# Nanobody replacements against a Deinococcus nuclear transport factor 2 family protein

Target, a nuclear transport factor 2 family protein from Deinococcus: MIEQLIQVYFDGLYTSDPQKLSRVFHPQAHYITPSQGDFLQLSLQAYLQRVSQRTSLEGSGFIRTDHIEQIELLTEDTALAVVKCSLPGRHFTDLLALVKTEGRWTIVSKVFHWEPLPDSERMTP

Starting nanobody (VHH): QVQLQESGGGLVQAGGSLRLSCAASGSISGKYYMTWYRQAPGKQREWVATMLSDGSTAYASSVEGRFTLSRDNAKNTVYLQMNSLKPEDTAVYYCNLERRGDMYWGQGTQVTVSS

Structure prediction before any mutation:
């Protein structure tokens, strides 16, 4: 149930498909990151708008590395997940808060950290 | 805000080369990502290549080995060297910059590869 929902989330990211993402997020969900010292918060609508500006990586040769590190059921209707995923040049760790309403799990919060590699130009022979 | 200017497109014979430029103006600091996309008539825009501010790069398999990203930090410019061009590379090429959750787009530059 939660694992299947997270798989749709990963597919939505990989294919840059806002419709897949809208099916797994609660309409009032928030997108939050403090990565690189820049606090950013977006509504679901703003997040989906950014996704719509990218293109699918399917067929591009980019290798998926997405996987679930942990799922923790706190109650029958609340859960947390820790997941890993990637986009070109960016590595993400996502904290997903999930709730179950009317028999359906949705993501209500995506809090994440992303890392680039260190700047390669600082290396001089 | 950031403004992007693409240049370097044009008409070229198959097997030829072009170098596209994406120059960023305005205030840019911190981490950013420059991505080249392309869109052929009647097709969806597709990812071509990405350069991160640390200089690391990634390429779509259709262009790997033929296209090379480089940059000039003094000019805030990323270059796409396109070698061994094919008619299938014909498209409008768009530069995108992502910084602090904001996305900026250039207006596009046409590349036409004749057989």
């Amino acid at each position: 149930m939660i694992e299947q929902l997270i798989q749709v989330y990963f597919d939505g990211l990989y294919t840059s498909d806002p419709q897949k993402l809208s099916r797994v997020f609660h309409p009032q969900a928030h997108y939050i990151t403090p990565s690189q010292g820049d606090f950013l918060q977006l509504s679901l609508q703003a997040y989906l708008q950014r996704v719509s500006q990218r293109t699918s990586l399917e067929g591009s040769g980019f290798i998926r590395t997405d996987h679930i590190e942990q799922i923790e059921l706190l109650t029958e209707d609340t859960a947390l997940a820790v997941v890993k995923c990637s986009l070109p040049g960016r590595h993400f760790t996502d904290l997903l808060a999930l709730v179950k309403t009317e028999g359906r799990w949705t993501i209500v919060s995506k809090v994440f950290h992303w890392e680039p590699l260190p700047d390669s130009e600082r290396m001089t022979p | 805000q950031v403004q992007l200017q693409e240049s370097g497109g044009g008409l070229v014979q198959a097997g030829g080369s072009l170098r596209l430029s994406c120059a960023a103006s305005g205030s840019i600091s911190g981490k950013y990502y420059m991505t080249w996309y392309r869109q052929a008539p009647g097709k969806q825009r597709e990812w071509v290549a990405t350069m991160l501010s640390d200089g690391s790069t990634a390429y779509a398999s259709s262009v790997e080995g033929r296209f090379t990203l480089s940059r000039d930090n003094a000019k805030n410019t990323v270059y796409l060297q396109m070698n061994s061009l094919k008619p299938e590379d014909t498209a409008v090429y768009y530069c995108n910059l992502e910084r602090r959750g904001d996305m900026y787009w250039g207006q596009g530059t046409q590349v036409t590869v004749s057989s």

The modelled site on the target comprised Arg50 and Gln53 in helical structure, and Leu40, Arg90, Trp114 and Pro116 on strands. Loops supplied Gln36, Asp38, Arg54, Thr55, Leu57, Ser60 to Phe62, Pro88, Gly89, Leu117 and Asp119. Numbering ran sequentially along each chain, with no antibody scheme.

All structures and effects reported here came from computational prediction of the interface, and none was measured. Each trial made replacements in the reference, meaning the best nanobody so far. The first reference was the starting design, which could not be placed reliably on the target.

## Trial 1: position 52

Changing leucine 52 to tryptophan in CDR2 was predicted to be deleterious. Neither the reference nor the variant had a dependable position on the target, so contacts could not explain why the large aromatic ring fared worse.

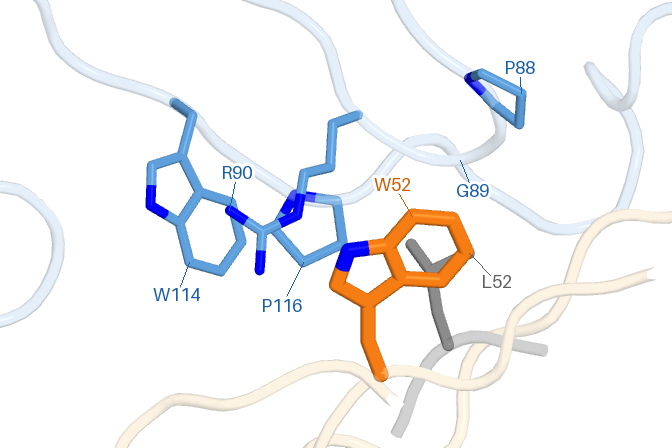
Leucine 52 to tryptophan, with the old side chain gray, the new one orange and target residues, including Arg90, Trp114 and Pro116, blue. The close-ups each come from a single predicted structure, whose polar contacts are dashed; the text follows the consensus of the predictions, so the two can differ.

## Trial 2: position 52

Predicted binding was also weaker with leucine 52 to phenylalanine. This smaller ring lacks tryptophan's polar nitrogen, but the placement remained uncertain and offered no structural explanation.

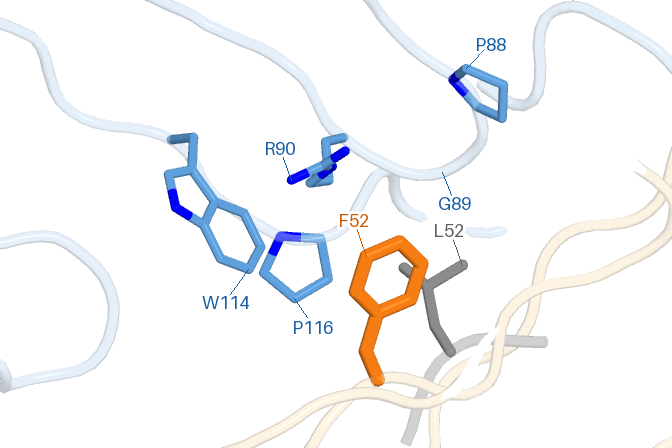
Leucine 52 to phenylalanine, with target Gly89, Arg90, Trp114 and Pro116.

## Trial 3: positions 52 and 103

Leucine 52 to asparagine in CDR2, together with methionine 103 to leucine in CDR3, was expected to hurt binding. One replacement made a hydrophobic position polar, and the other exchanged a flexible chain for a branched one. Their effects could not be separated, and the complex was still too uncertain to interpret.

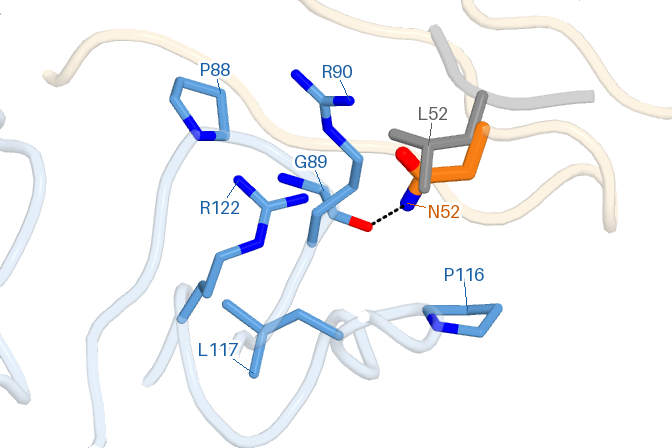
Leucine 52 to asparagine, with target Pro88, Gly89, Arg90 and Pro116.

## Trial 4: position 56

With serine 56 to threonine in CDR2, predicted binding was much stronger. The nanobody now took up a well-defined position, with its Thr56 against target Pro116. Threonine keeps the hydroxyl and adds a methyl group, which may have suited the nonpolar proline ring or steadied the loop. This variant became the reference.

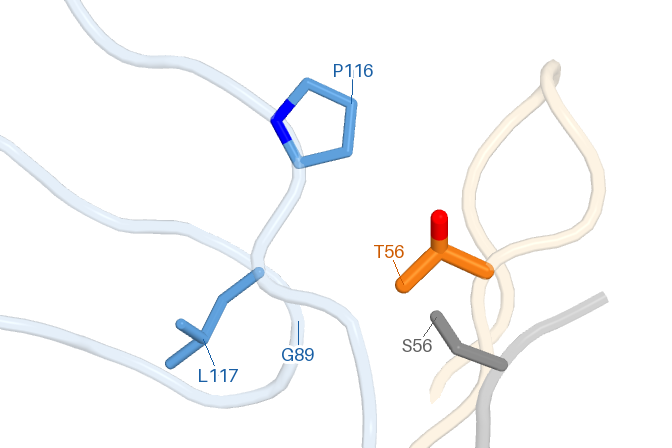
Serine 56 to threonine, with target Gly89, Pro116 and Leu117.

## Trial 5: positions 33 and 56

Tyrosine 33 to serine in CDR1, combined with threonine 56 to serine, was expected to reduce affinity sharply. In the reference, Tyr33 had hydrogen-bonded to target Arg90 and lain against both Arg90 and Trp114, while Thr56 met target Pro116. With both side chains shortened, the placement became unreliable again. Undoing the previous replacement might have been enough, so the cost of Ser33 was unknown.

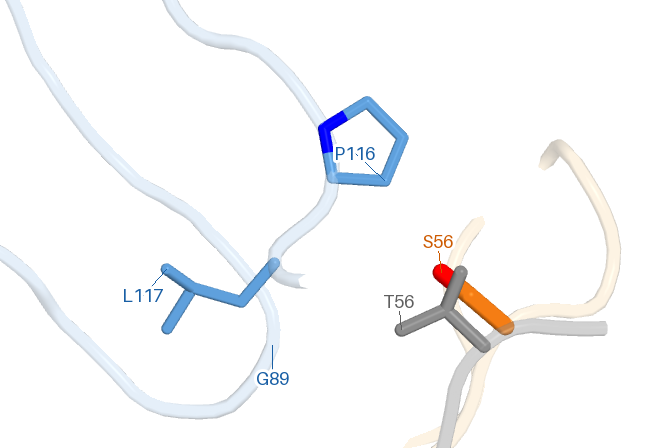
Threonine 56 to serine, with target Gly89, Pro116 and Leu117.

## Trial 6: positions 58 and 59

The CDR2 pair alanine 58 to tyrosine and tyrosine 59 to isoleucine was predicted to be strongly deleterious. Ala58 had rested on target Pro88, whereas Tyr59 had made no consistent contact. The variant gave no trustworthy complex. A ring at 58 may have crowded the proline, although losing Tyr59 could also have disturbed the nanobody itself.

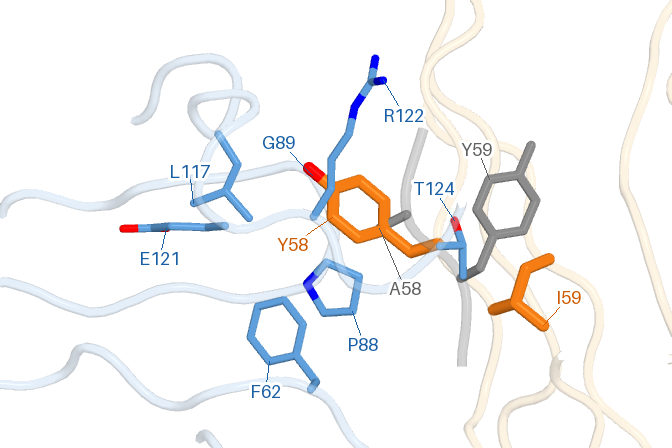
Alanine 58 to tyrosine and tyrosine 59 to isoleucine, with target Phe62, Pro88 and Gly89.

## Trial 7: positions 56 and 101

Predicted binding was far weaker after threonine 56 to arginine in CDR2 and glycine 101 to serine in CDR3. Thr56 had sat against target Pro116, and Gly101 had only grazed target Leu40 and Arg50. The variant could not be positioned with confidence. Either the long charged side chain or the loss of glycine's backbone freedom could have been responsible.

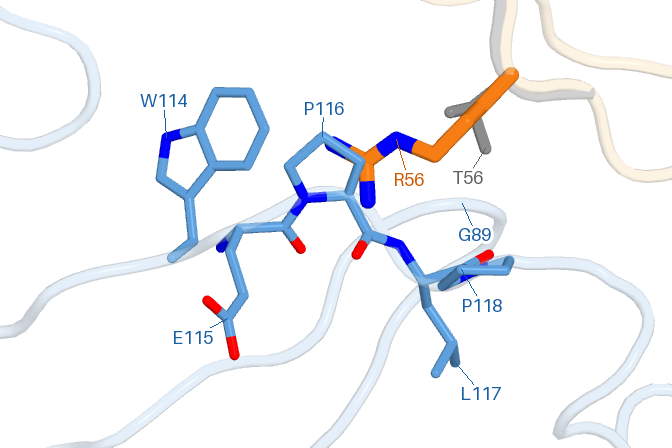
Threonine 56 to arginine, with the variant laid onto the earlier design's pose beside target Trp114, Pro116 and Leu117.

## Trial 8: position 100

Arginine 100 to glycine in CDR3 was predicted to be roughly neutral. Arg100 had leaned on target Asp38, without a salt bridge despite their opposite charges. Gly100 instead hydrogen-bonded through its backbone to target Arg50. Either the arginine contributed little or the new bond offset its loss. The reference kept Arg100.

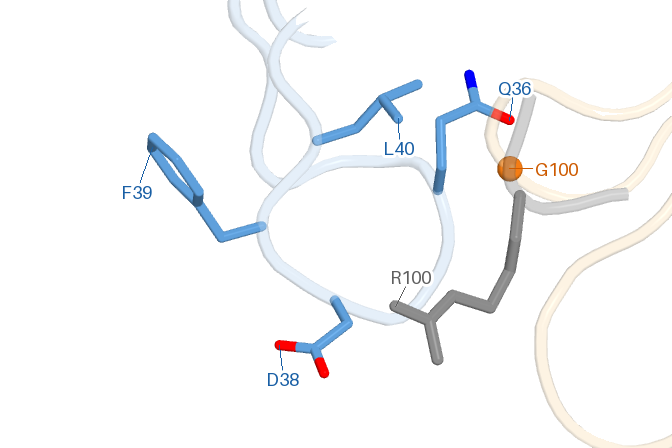
Arginine 100 to glycine, with target Gln36, Asp38, Phe39 and Leu40.

## Trial 9: positions 33 and 57

Tyrosine 33 to valine in CDR1, made with threonine 57 to aspartate in CDR2, was expected to enhance affinity. Val33 stayed against target Arg90 but gave up tyrosine's hydrogen bond to it and the contact with target Trp114. Position 57 only brushed target Asp119, both before and after. Elsewhere, framework Arg45 of the nanobody gained a hydrogen bond to target Thr55.

The smaller residue at 33 may have let the nanobody seat differently, but neither replacement was tested alone. Both were carried into the new reference.

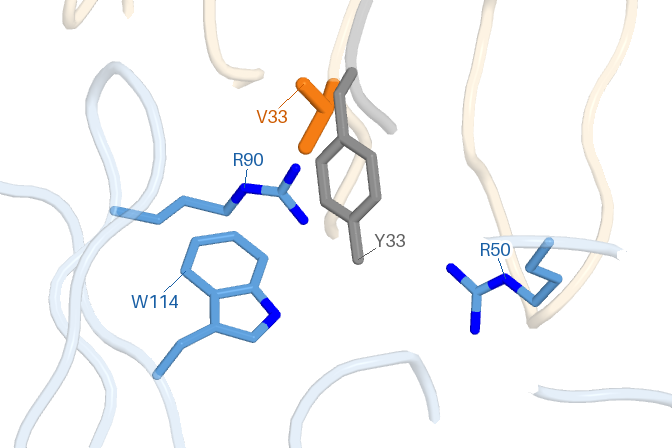
Tyrosine 33 to valine, with target Arg50, Arg90 and Trp114.

## Trial 10: positions 31 and 52

Lysine 31 to alanine in CDR1 and leucine 52 to phenylalanine in CDR2 were together expected to hurt binding badly. Lys31 had lain against target Trp114, and Leu52 against target Gly89, Arg90 and Pro116. No reliable arrangement remained. Alanine may have been too short to reach the tryptophan, and phenylalanine had already been unfavorable alone in trial 2.

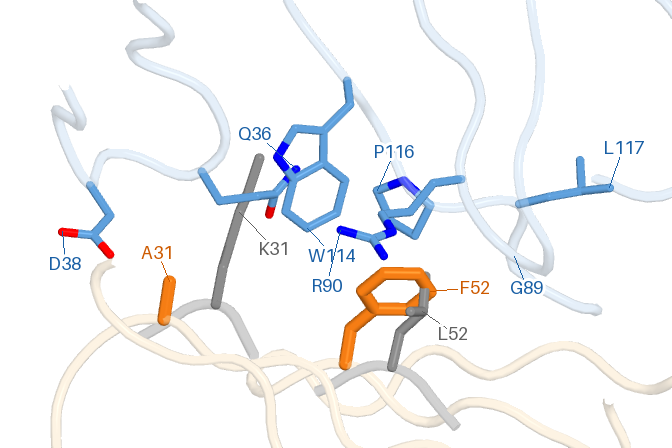
Lysine 31 to alanine and leucine 52 to phenylalanine, with target Gln36, Arg90, Trp114 and Pro116.

## Trial 11: position 56

Threonine 56 to arginine, this time alone, made predicted binding much weaker. Thr56 had contacted target Pro116 and Pro118. Arg56 kept the Pro116 contact, hydrogen-bonded to the backbone of target Leu117 and formed a salt bridge with target Asp119. However, the Pro118 contact disappeared, as did the bond from nanobody Arg45 to target Thr55.

The new polar contacts apparently did not make up for the fit of a compact residue beside the prolines. Such bonds often yield little when a flexible side chain must be immobilized and stripped of water to form them.

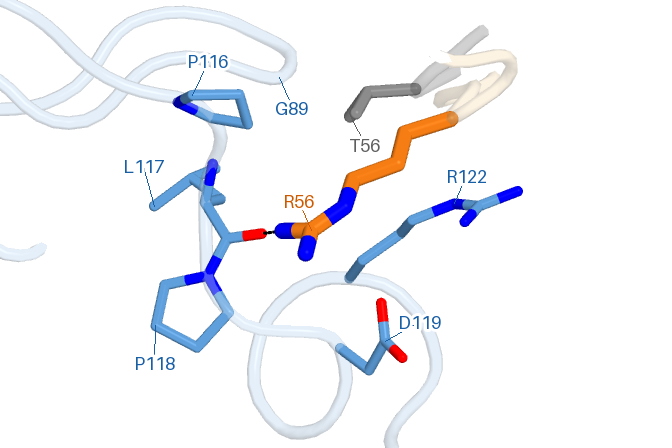
Threonine 56 to arginine, with target Pro116, Leu117, Pro118 and Asp119.

## Trial 12: positions 33 and 58

A large reduction in affinity was expected from valine 33 to glutamine in CDR1 with alanine 58 to leucine in CDR2. Val33 had touched target Arg90, and Ala58 target Pro88. Enlarging both left the nanobody without a clear position. As in trial 6, crowding at 58 was plausible but could not be separated from the accompanying replacement.

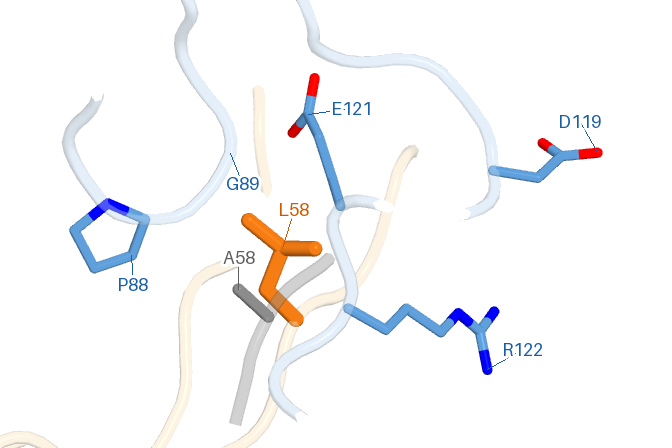
Alanine 58 to leucine, with target Pro88, Gly89 and Asp119.

## Trial 13: positions 31 and 98

Lysine 31 to phenylalanine in CDR1 plus glutamate 98 to tryptophan in CDR3 was predicted to be highly deleterious. Lys31 had contacted target Trp114, and Glu98 had formed salt bridges with target Arg50, Arg54 and Arg90. The variant's placement was uncertain. Taking the negative charge away from this arginine cluster was a likely cause, though the ring at 31 may have contributed.

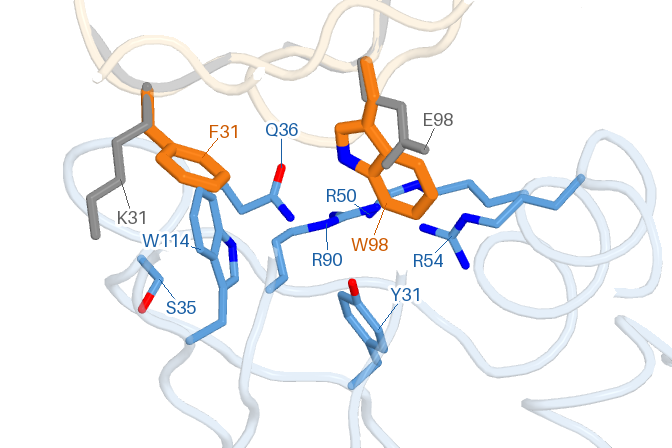
Lysine 31 to phenylalanine and glutamate 98 to tryptophan, with the variant laid onto the earlier design's pose beside target Arg50, Arg54, Arg90 and Trp114.

## Trial 14: positions 52 and 58

With leucine 52 to tyrosine and alanine 58 to lysine, both in CDR2, predicted binding was far weaker. The original side chains had together covered target Pro88, Gly89, Arg90 and Pro116, and no dependable complex formed without them. The result was consistent with limited room along this stretch, and lysine also brought a charge to a nonpolar contact.

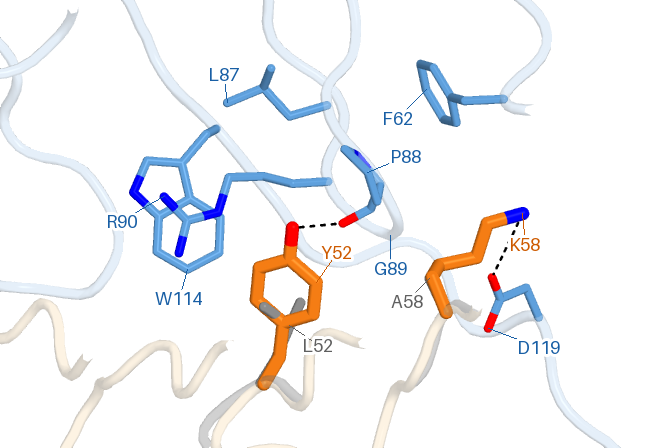
Leucine 52 to tyrosine and alanine 58 to lysine, with target Pro88, Gly89, Arg90 and Trp114.

## Trial 15: positions 54 and 56

Aspartate 54 to serine and threonine 56 to leucine in CDR2 were expected to reduce affinity greatly. Both original residues had pressed against target Pro116. Ser54 made no lasting contact, and Leu56 scarcely reached the proline.

The nanobody also shifted. Its Lys31, Gln44 and Trp47 gained contacts with target Gly37, Thr55 and Gly89, respectively. Its Val33 left target Arg90, and its Tyr37 and Arg45 lost their hold on target Thr55. This suggested that the fit around Pro116 helped orient the whole interface.

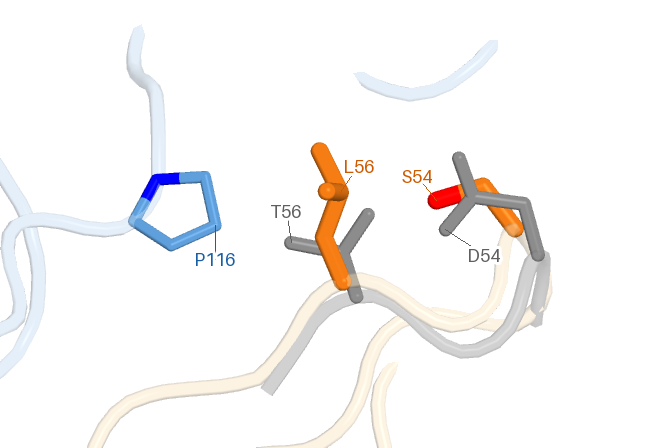
Aspartate 54 to serine and threonine 56 to leucine beside target Pro116, with the old binder laid onto the new pose.

## Trial 16: positions 52 and 54

Pairing leucine 52 to phenylalanine with aspartate 54 to phenylalanine was predicted to be severely deleterious. Both CDR2 positions had contacted target Pro116, and the variant could not be reliably placed. Aromatic rings often stack well on proline, but these may have been too bulky for the space.

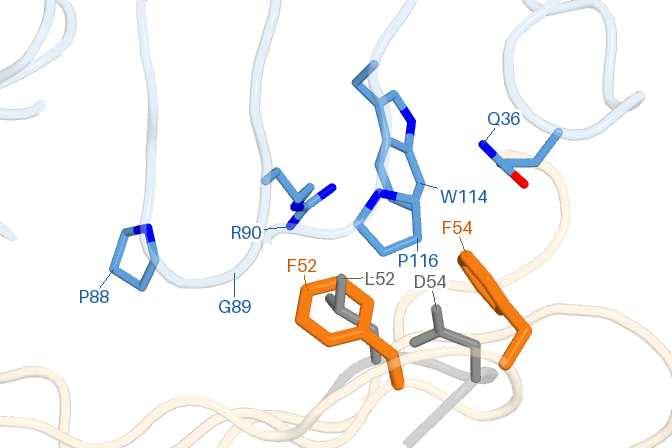
Leucine 52 to phenylalanine and aspartate 54 to phenylalanine, with target Arg90, Trp114 and Pro116.

## Trial 17: position 103

Methionine 103 to phenylalanine in CDR3 left predicted binding essentially unchanged. Both side chains lay against target Arg50, Gln53 and Arg54, whose long, flexible side chains could presumably accommodate either hydrophobic shape. The reference retained Met103.

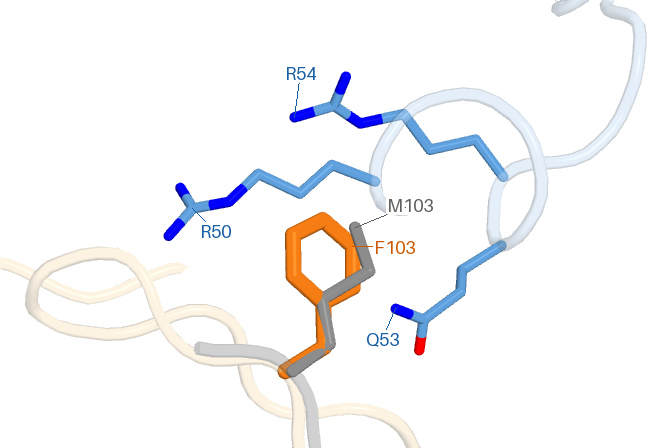
Methionine 103 to phenylalanine, with target Arg50, Gln53 and Arg54.

## Trial 18: positions 31 and 52

Lysine 31 to valine in CDR1 with leucine 52 to isoleucine in CDR2 was predicted to be beneficial. Val31 kept the contact with target Trp114 and added target Gln36. Ile52 retained target Gly89, Arg90 and Pro116 while also reaching Trp114, and nanobody Thr50 gained a contact with target Pro88.

Side chains that branch close to the backbone may have fitted more snugly around the tryptophan, though the gain could be assigned only to the pair. Both replacements entered the reference.

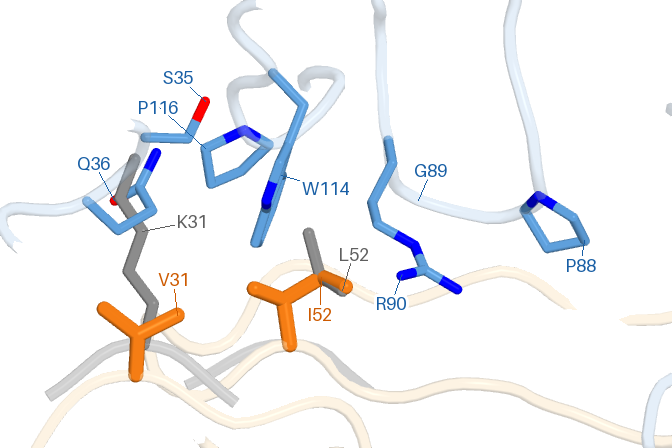
Lysine 31 to valine and leucine 52 to isoleucine, with target Gln36, Arg90, Trp114 and Pro116.

## The final design and what the predictions favored

The best design overall came from trial 18: QVQLQESGGGLVQAGGSLRLSCAASGSISGVYVMTWYRQAPGKQREWVATMISDGTDAYASSVEGRFTLSRDNAKNTVYLQMNSLKPEDTAVYYCNLERRGDMYWGQGTQVTVSS

Its predicted binding was much stronger than that of the start, and its interface was modelled with confidence. It carried lysine 31 to valine, tyrosine 33 to valine, leucine 52 to isoleucine, serine 56 to threonine and threonine 57 to aspartate.

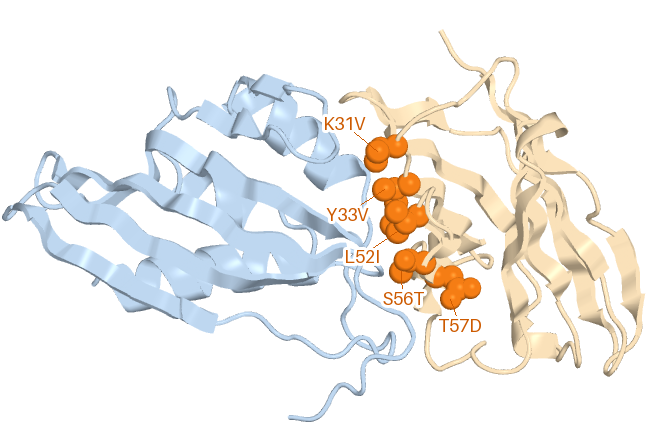
The whole final complex, with the target pale blue, the binder pale orange and side chains that differ from the start as orange spheres.

The predictions favored compact side chains against the target surface formed by Pro88, Gly89, Arg90, Trp114 and Pro116. The clearest case was nanobody Thr56 beside target Pro116, the only gain isolated by a single replacement. Paired replacements supported valine at 31 and 33 and isoleucine at 52, along with keeping Asp54 and the small Ala58. Asp57 was less clearly useful, since it ended up near the like charge of target Asp119.

In CDR3, the models favored keeping the acidic Glu98 facing target Arg50, Arg54 and Arg90. Position 103 accepted methionine or phenylalanine, and position 100 tolerated losing its side chain. The nanobody framework also took part, though it was never varied: Tyr37 met target Thr55, Trp47 covered target Leu57, Ser60 and Pro88, Ser61 hydrogen-bonded to target Ser60, and Arg45 and Trp105 hydrogen-bonded to target Gln53.

The predictions argued most directly against aromatic rings at 52 and arginine at 56, even when that arginine added a salt bridge. On the less certain evidence of paired replacements, they also disfavored bulky residues at 58 and removal of the charge at 98.